# Interface replacements in a minibinder against rat receptor-type tyrosine-protein phosphatase C

The target is a fibronectin type-III domain of rat receptor-type tyrosine-protein phosphatase C.

Target sequence: PEMLPHVQCKNSTNSTTLVSWAEPASKHHGYILCYKKTPSEKCENLANDVNSFEVKNLRPYTEYTVSLFAYVIGRVQRNGPAKDCNFRTKAA

Starting binder: MSEEERELIKNLAKLGDRSVMPSANGNALFLHIRIKGKWYLFVIRRNPDTGKYSVQAFEVSEEEVQ

Predicted starting complex, target first:
């Protein structure tokens, strides 16, 4: 799939952020949203009919990078290019 | 893998022409199942906040499965 348009990390609190994006033009069966603070990375599999996701249980005052891509499933899973957004959670 | 997920895969494997593939990056399973001459992709996801499972189905072509 193509790179997702308009990916944003917004409305961060001390423990959450809201990730939003626009519907891609090309066919897709879902999304993978990964977020990381070194050394850990966690990923979620999202349905193709959503355009936002709230990441929860984050550490306060901590920088994170979110990577988001759409995928299609044929004989194998084929991932589109990731689009990143960065944010820092607020202090507790 | 949960006991529920193992039991679901076991029951779906009984349906004839099929393949099962775990998601590379998340909590999902992908199944291609042929039912009455048509191919379907089923995506089984677990909601991490609630623990509930959802199933989404797409009709796909035989070419997409191969």
């Amino acid at each position: 799939p193509e790179m997702l348009p308009h990916v944003q990390c917004k409305n961060s609190t001390n423990s959450t952020t809201l990730v939003s994006w626009a519907e891609p033009a090309s066919k897709h069966h879902g999304y993978i949203l990964c977020y990381k603070k070194t050394p850990s990375e966690k990923c979620e599999n999202l349905a193709n009919d959503v355009n936002s996701f709230e990441v929860k249980n984050l550490r306060p005052y901590t920088e994170y990078t979110v990577s988001l891509f759409a995928y299609v499933i044929g004989r194998v899973q084929r991932n589109g290019p990731a689009k990143d957004c960065n944010f820092r959670t607020k202090a507790a | 893998m949960s006991e529920e997920e193992r039991e679901l895969i076991k029951n779906l494997a009984k349906l004839g022409d099929r393949s099962v593939m775990p998601s590379a990056n998340g909590n999902a399973l992908f199944l291609h199942i042929r039912i009455k001459g048509k191919w379907y992709l089923f995506v089984i996801r677990r909601n991490p906040d609630t623990g509930k499972y959802s199933v989404q189905a797409f009709e796909v072509s035989e070419e997409e499965v191969q």

All structures and binding outcomes here are computed predictions, and none has been checked by experiment.

## The binder's tail and sheet

The first mutant carries E64D and is about as good a predicted binder as the start. In the binder's tail, E64 forms a salt bridge with target K27 and a backbone hydrogen bond with target R75. The shorter aspartate keeps only the backbone bond, which suggests that the salt bridge adds little. The starting design remains the best design so far.

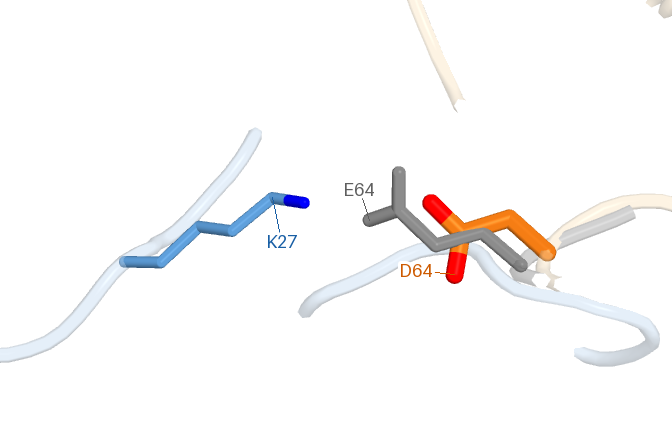
E64D beside target K27, with the old side chain in gray, the new one in orange and the target residue in blue. These views use one predicted model apiece and draw its polar contacts as dashes; the text counts only contacts that most of the models share.

With F58S, the predicted effect is negative. F58, on the binder's fourth strand, lies against target H29 and N48, whereas the serine mutant cannot be placed reliably on the target. A small hydroxyl side chain probably cannot cover the surface that the ring does.

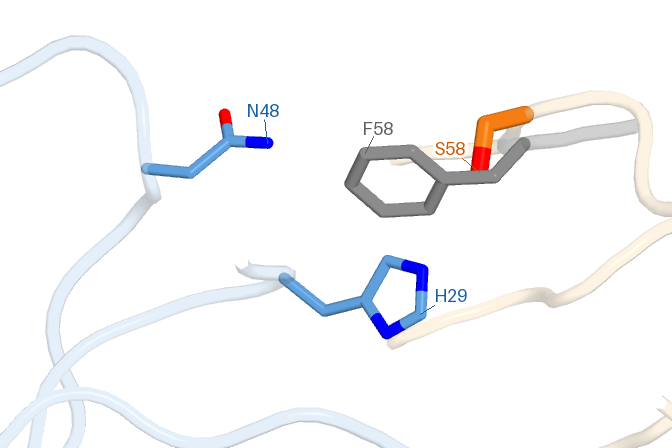
F58S, shown with target H29 and N48.

Combining A28S, R45M and D49E gives a poorer predicted binder, with no dependable bound structure. Originally, binder A28 touches target N45, binder D49 pairs with target K56, and binder R45 hydrogen-bonds to target N45, Y71 and the H29 backbone. Methionine cannot reproduce that polar network, making R45M a plausible cause, although the replacements are not tested separately.

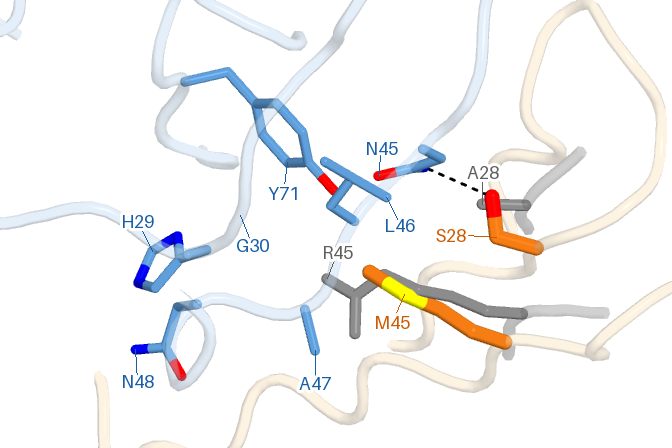
R45M and A28S among target H29, G30, N45, L46, A47, N48 and Y71.

The mutant with A24S, F30W and F58Y is a poorer predicted binder. Binder position 24 loses its backbone hydrogen bond to target Q77. On the second strand, W30 still meets target I73 and Q77 but gives up the contact that F30 has with target Y71. Binder Y58 stays against target H29 and hydrogen-bonds to N48, which apparently does not offset the losses.

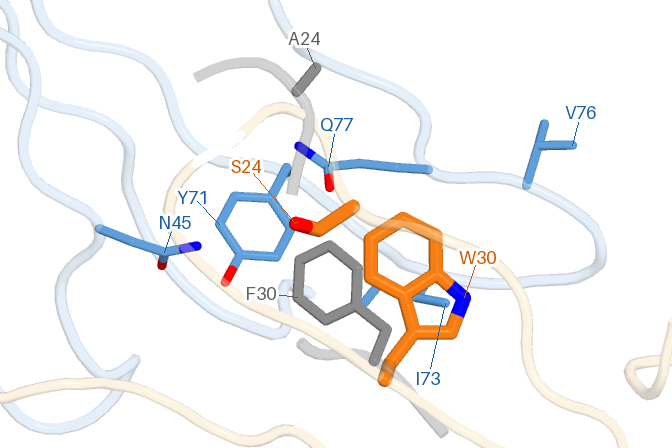
F30W and A24S, with target N45, Y71, I73, V76 and Q77.

L41R has a strongly negative predicted effect. From the binder's third strand, leucine rests against target H29 and I73; with arginine, the modelled complex becomes uncertain. A long, charged side chain is likely a poor match for a spot that a compact hydrocarbon fills.

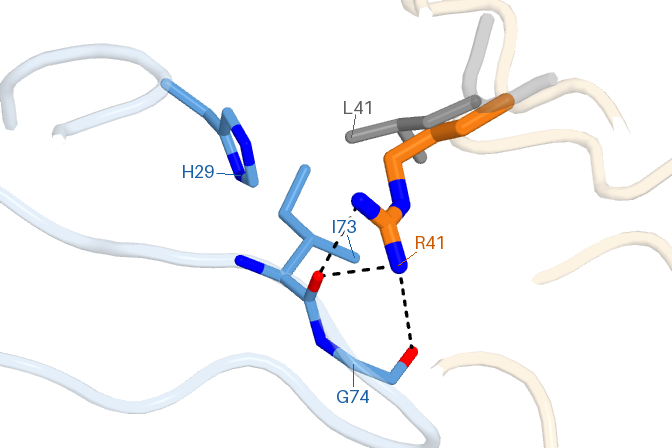
L41R next to target H29, I73 and G74.

## The loops facing target G74 to Q77

S23Q makes a better predicted binder. Serine in this binder loop hydrogen-bonds to target N45, while the longer glutamine bonds to the backbone of target G74 and R75. Its neighbours adjust: binder N25 gains a hydrogen bond to target Q77 as binder A24 loses one, and binder N27 bonds to the target N45 backbone. The benefit may come from this wider rearrangement as much as from glutamine itself. This mutant becomes the best design so far.

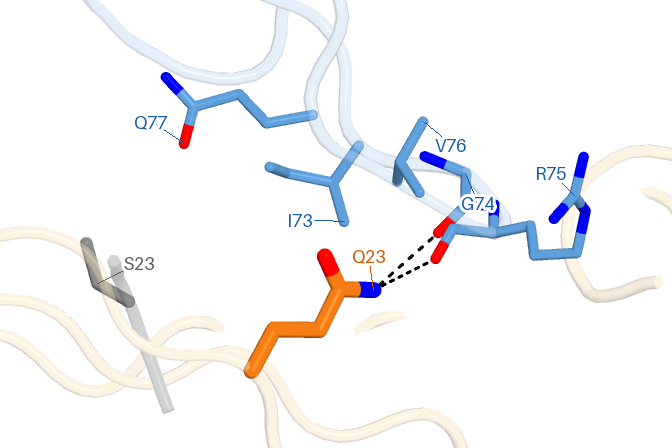
S23Q with target I73 through Q77, the old binder laid onto the new pose.

Adding N25F, F58M and V60N produces a much poorer predicted binder. Beforehand, binder N25 hydrogen-bonds to target Q77, binder F58 covers target H29 and N48, and binder V60 only grazes H29. Phenylalanine cannot make asparagine's side-chain bond, and methionine lacks a flat ring, but no trustworthy structure emerges to show which change matters.

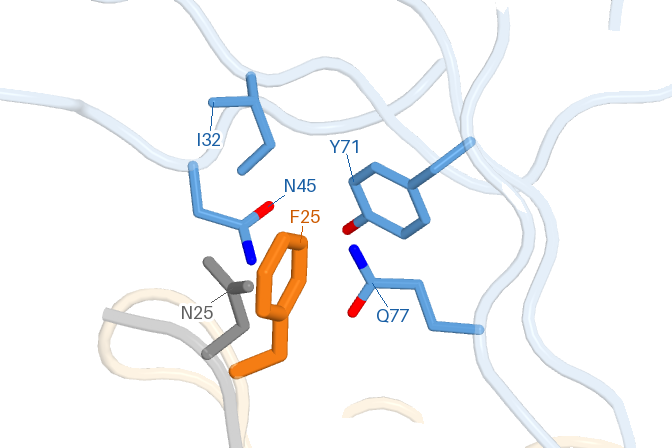
N25F, shown with target I32, N45, Y71 and Q77.

For H32N, F58R and E64V together, the predicted effect is strongly negative, and the binding geometry is unresolved. Binder H32 has only a glancing contact with target I73 and G74 to lose, and the salt bridge from binder E64 has already looked dispensable. Suspicion therefore falls on F58R, which would bring a positive charge near target H29 and K27, though this is an inference.

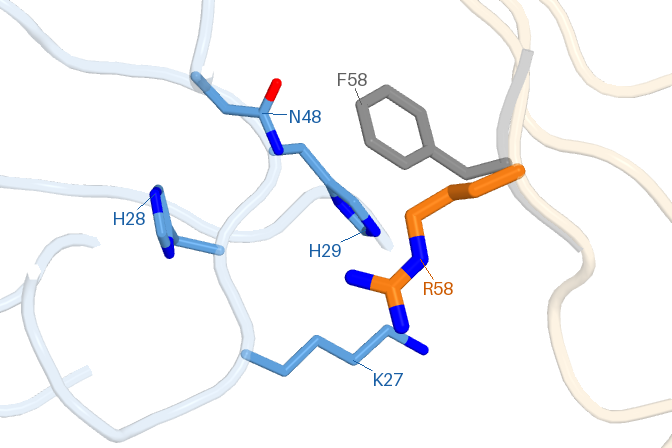
F58R with target K27, H28, H29 and N48, the mutant laid onto the earlier design's pose.

N25Q, A28S and V65I yield a poorer predicted binder. Binder Q25 keeps the hydrogen bond to target Q77 and reaches target I32, binder S28 adds a bond to target N45, and binder I65 stays at the fringe. However, binder N27 loses its bond to the N45 backbone. These mixed changes do not clearly explain the decline.

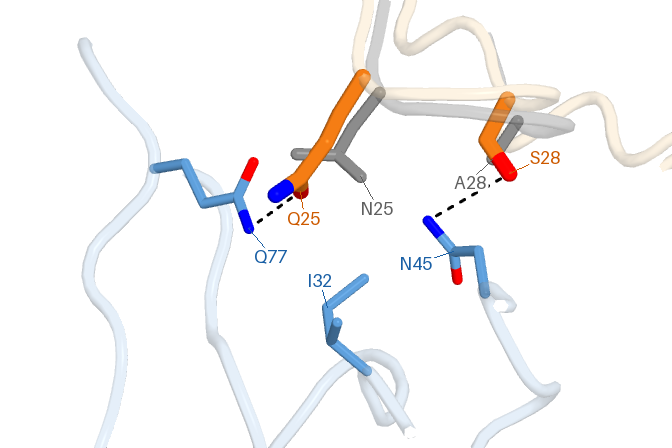
N25Q and A28S beside target I32, N45 and Q77.

With V65W alone, the design is a much poorer predicted binder. Valine in the binder's tail hardly reaches target R75, while tryptophan lies against both G74 and R75. That added contact comes with the loss of hydrogen bonds from binder Q23 and E64 to the R75 backbone. The bulky ring may disturb how the binder holds this target loop. S23Q is still the only replacement carried forward.

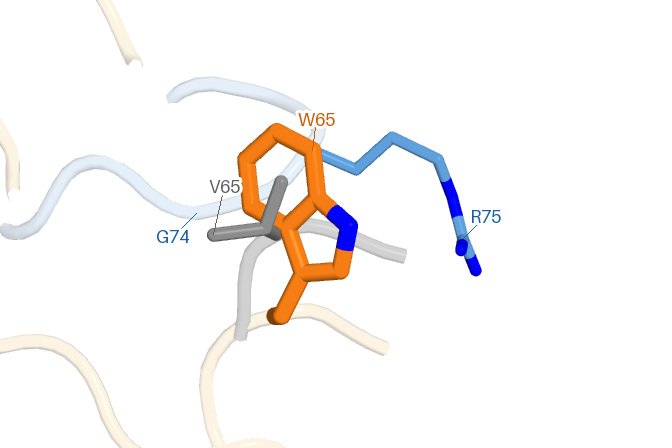
V65W next to target G74 and R75.

## The sheet face and its edges

The predicted effect of F30Y is strongly positive. The ring on the binder's second strand keeps its contacts with target Y71 and I73, and the added hydroxyl hydrogen-bonds to target N45, Y71 and Q77. Tyrosine seems to suit a hydrophobic patch bordered by polar groups. Elsewhere, binder P22 settles against target I73 and binder H32 bonds to the target G74 backbone, although binder Q23 loses its bonds to that loop. The best design so far now carries S23Q and F30Y.

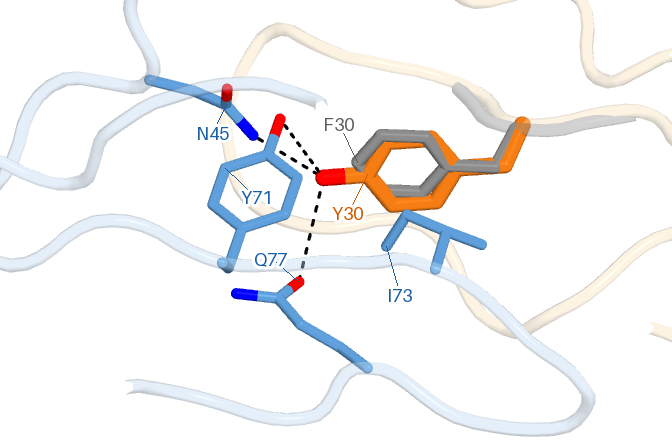
F30Y among target N45, Y71, I73 and Q77.

A mutant adding H32F, Q56K and E64D is a poorer predicted binder. Binder F32 contacts target I73 and G74 but cannot make histidine's hydrogen bond. Binder K56 keeps the bond to target N48 and gains a salt bridge with target D49, while binder D64 drops the one with target K27. Since E64D alone was neutral earlier, the other replacements are the likelier causes.

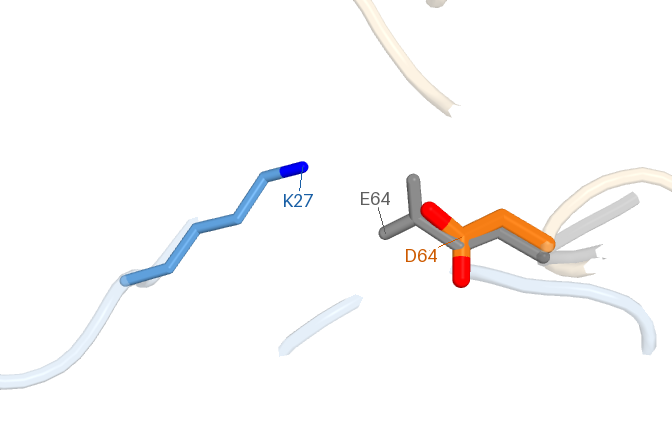
E64D, shown with target K27.

When H32F comes with V43T and Q56E, the predicted effect is strongly negative. The hydrogen bond to target G74 goes again, and binder position 43 has no consistent target contact before or after. Binder E56 loses the bond to target N48, touches A47 and sits close to the negative charge of target D49. Repulsion could explain the larger drop, but a polar threonine might also unsettle the binder's sheet.

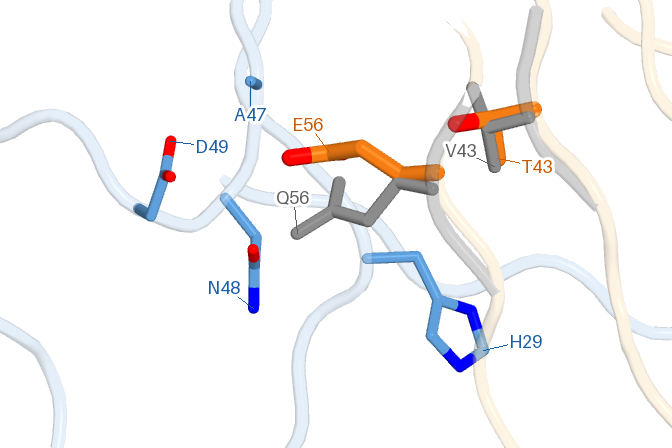
Q56E and V43T, with target H29, A47, N48 and D49.

V65Q gives a poorer predicted binder. Both side chains merely brush target G74 and R75, so the cause appears indirect. Binder Q23 regains its bonds to that loop, but binder H32 loses its bond to target G74, and binder E64 its backbone bond to target R75. The latter also disappears with V65W, suggesting that valine helps keep the tail aligned.

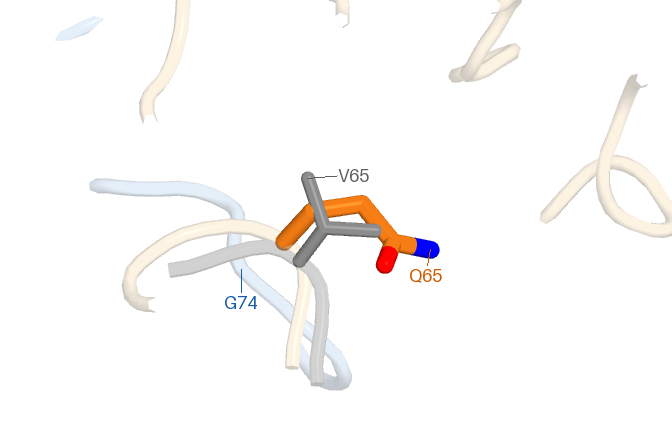
V65Q beside target G74.

L41M leaves the design a much poorer predicted binder. Methionine touches the same target residues as leucine, H29 and I73, yet binder P22 comes away from I73 and binder H32 loses its bond to target G74. Taken with L41R, this suggests that leucine's branched shape matters as well as its hydrophobicity. The best design so far is unchanged.

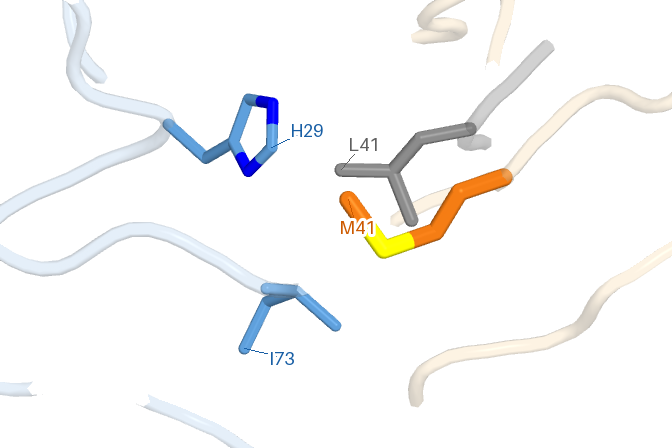
L41M next to target H29 and I73.

## The loop facing target C43 to N45

Together, A28F, I33V and E64D make a better predicted binder, and all are kept. Binder A28 touches only target N45, whereas phenylalanine spreads across target I32, C43, E44 and N45. Binder position 33 has no stable target contact either way, and binder D64 retains the backbone bond to target R75 without the K27 salt bridge. The loop also shifts: binder Q23 pairs backbone to backbone with target R75 and Q77, while binder N25 and N27 lose their bonds to target N45. The larger surface covered by F28 is the likeliest source of the gain, but no mutant isolates it.

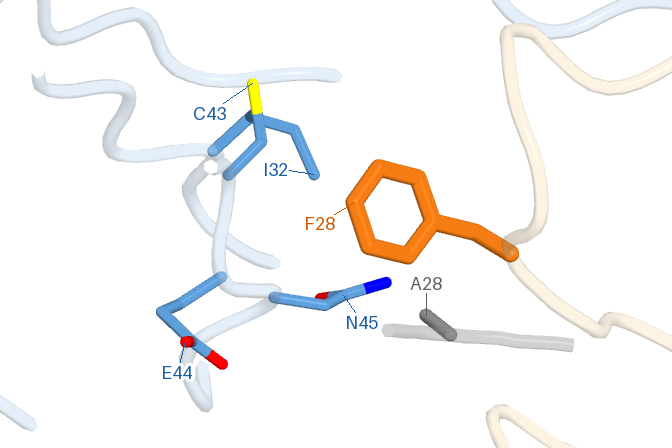
A28F with target I32, C43, E44 and N45, the old binder laid onto the new pose.

## The whole interface

The best design overall carries S23Q, A28F, F30Y, I33V and E64D, and is a much better predicted binder than the start, with a confidently modelled interface.

Final binder: MSEEERELIKNLAKLGDRSVMPQANGNFLYLHVRIKGKWYLFVIRRNPDTGKYSVQAFEVSEEDVQ

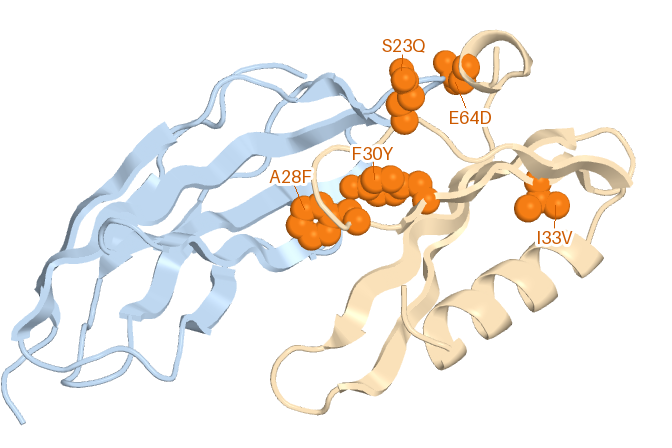
The final complex, with the target in pale blue, the binder in pale orange and side chains that differ from the start as orange spheres.

The predictions favor a binder that covers target H29, Y71 and I73 with well-fitted hydrophobic side chains: leucine at binder position 41, phenylalanine at 58 and tyrosine at 30. That tyrosine gives the clearest single gain, and in the final design it still hydrogen-bonds to target N45. Phenylalanine at binder position 28 appears to extend the packing toward target I32 and C43.

Around this core, the favored contacts are polar. Binder Q23, H32, D64 and Q66 hold the target's G74 to Q77 segment through hydrogen bonds involving backbone atoms, and binder N25 bonds to target Q77 and N79. Binder R45 ties together target H29, N45, L46 and Y71, binder Q56 bonds to target N48, and binder D49 pairs with target K56.

The predictions argue against shrinking binder F58 to serine, exchanging L41 for a long flexible side chain, or enlarging V65. With less certainty, because the evidence comes from combined replacements, they also disfavor removing the hydrogen-bonding groups of binder R45 or H32, or placing an acid near target D49. A new contact is not enough on its own, since several mutants gain one while losing others nearby and end up as poorer predicted binders.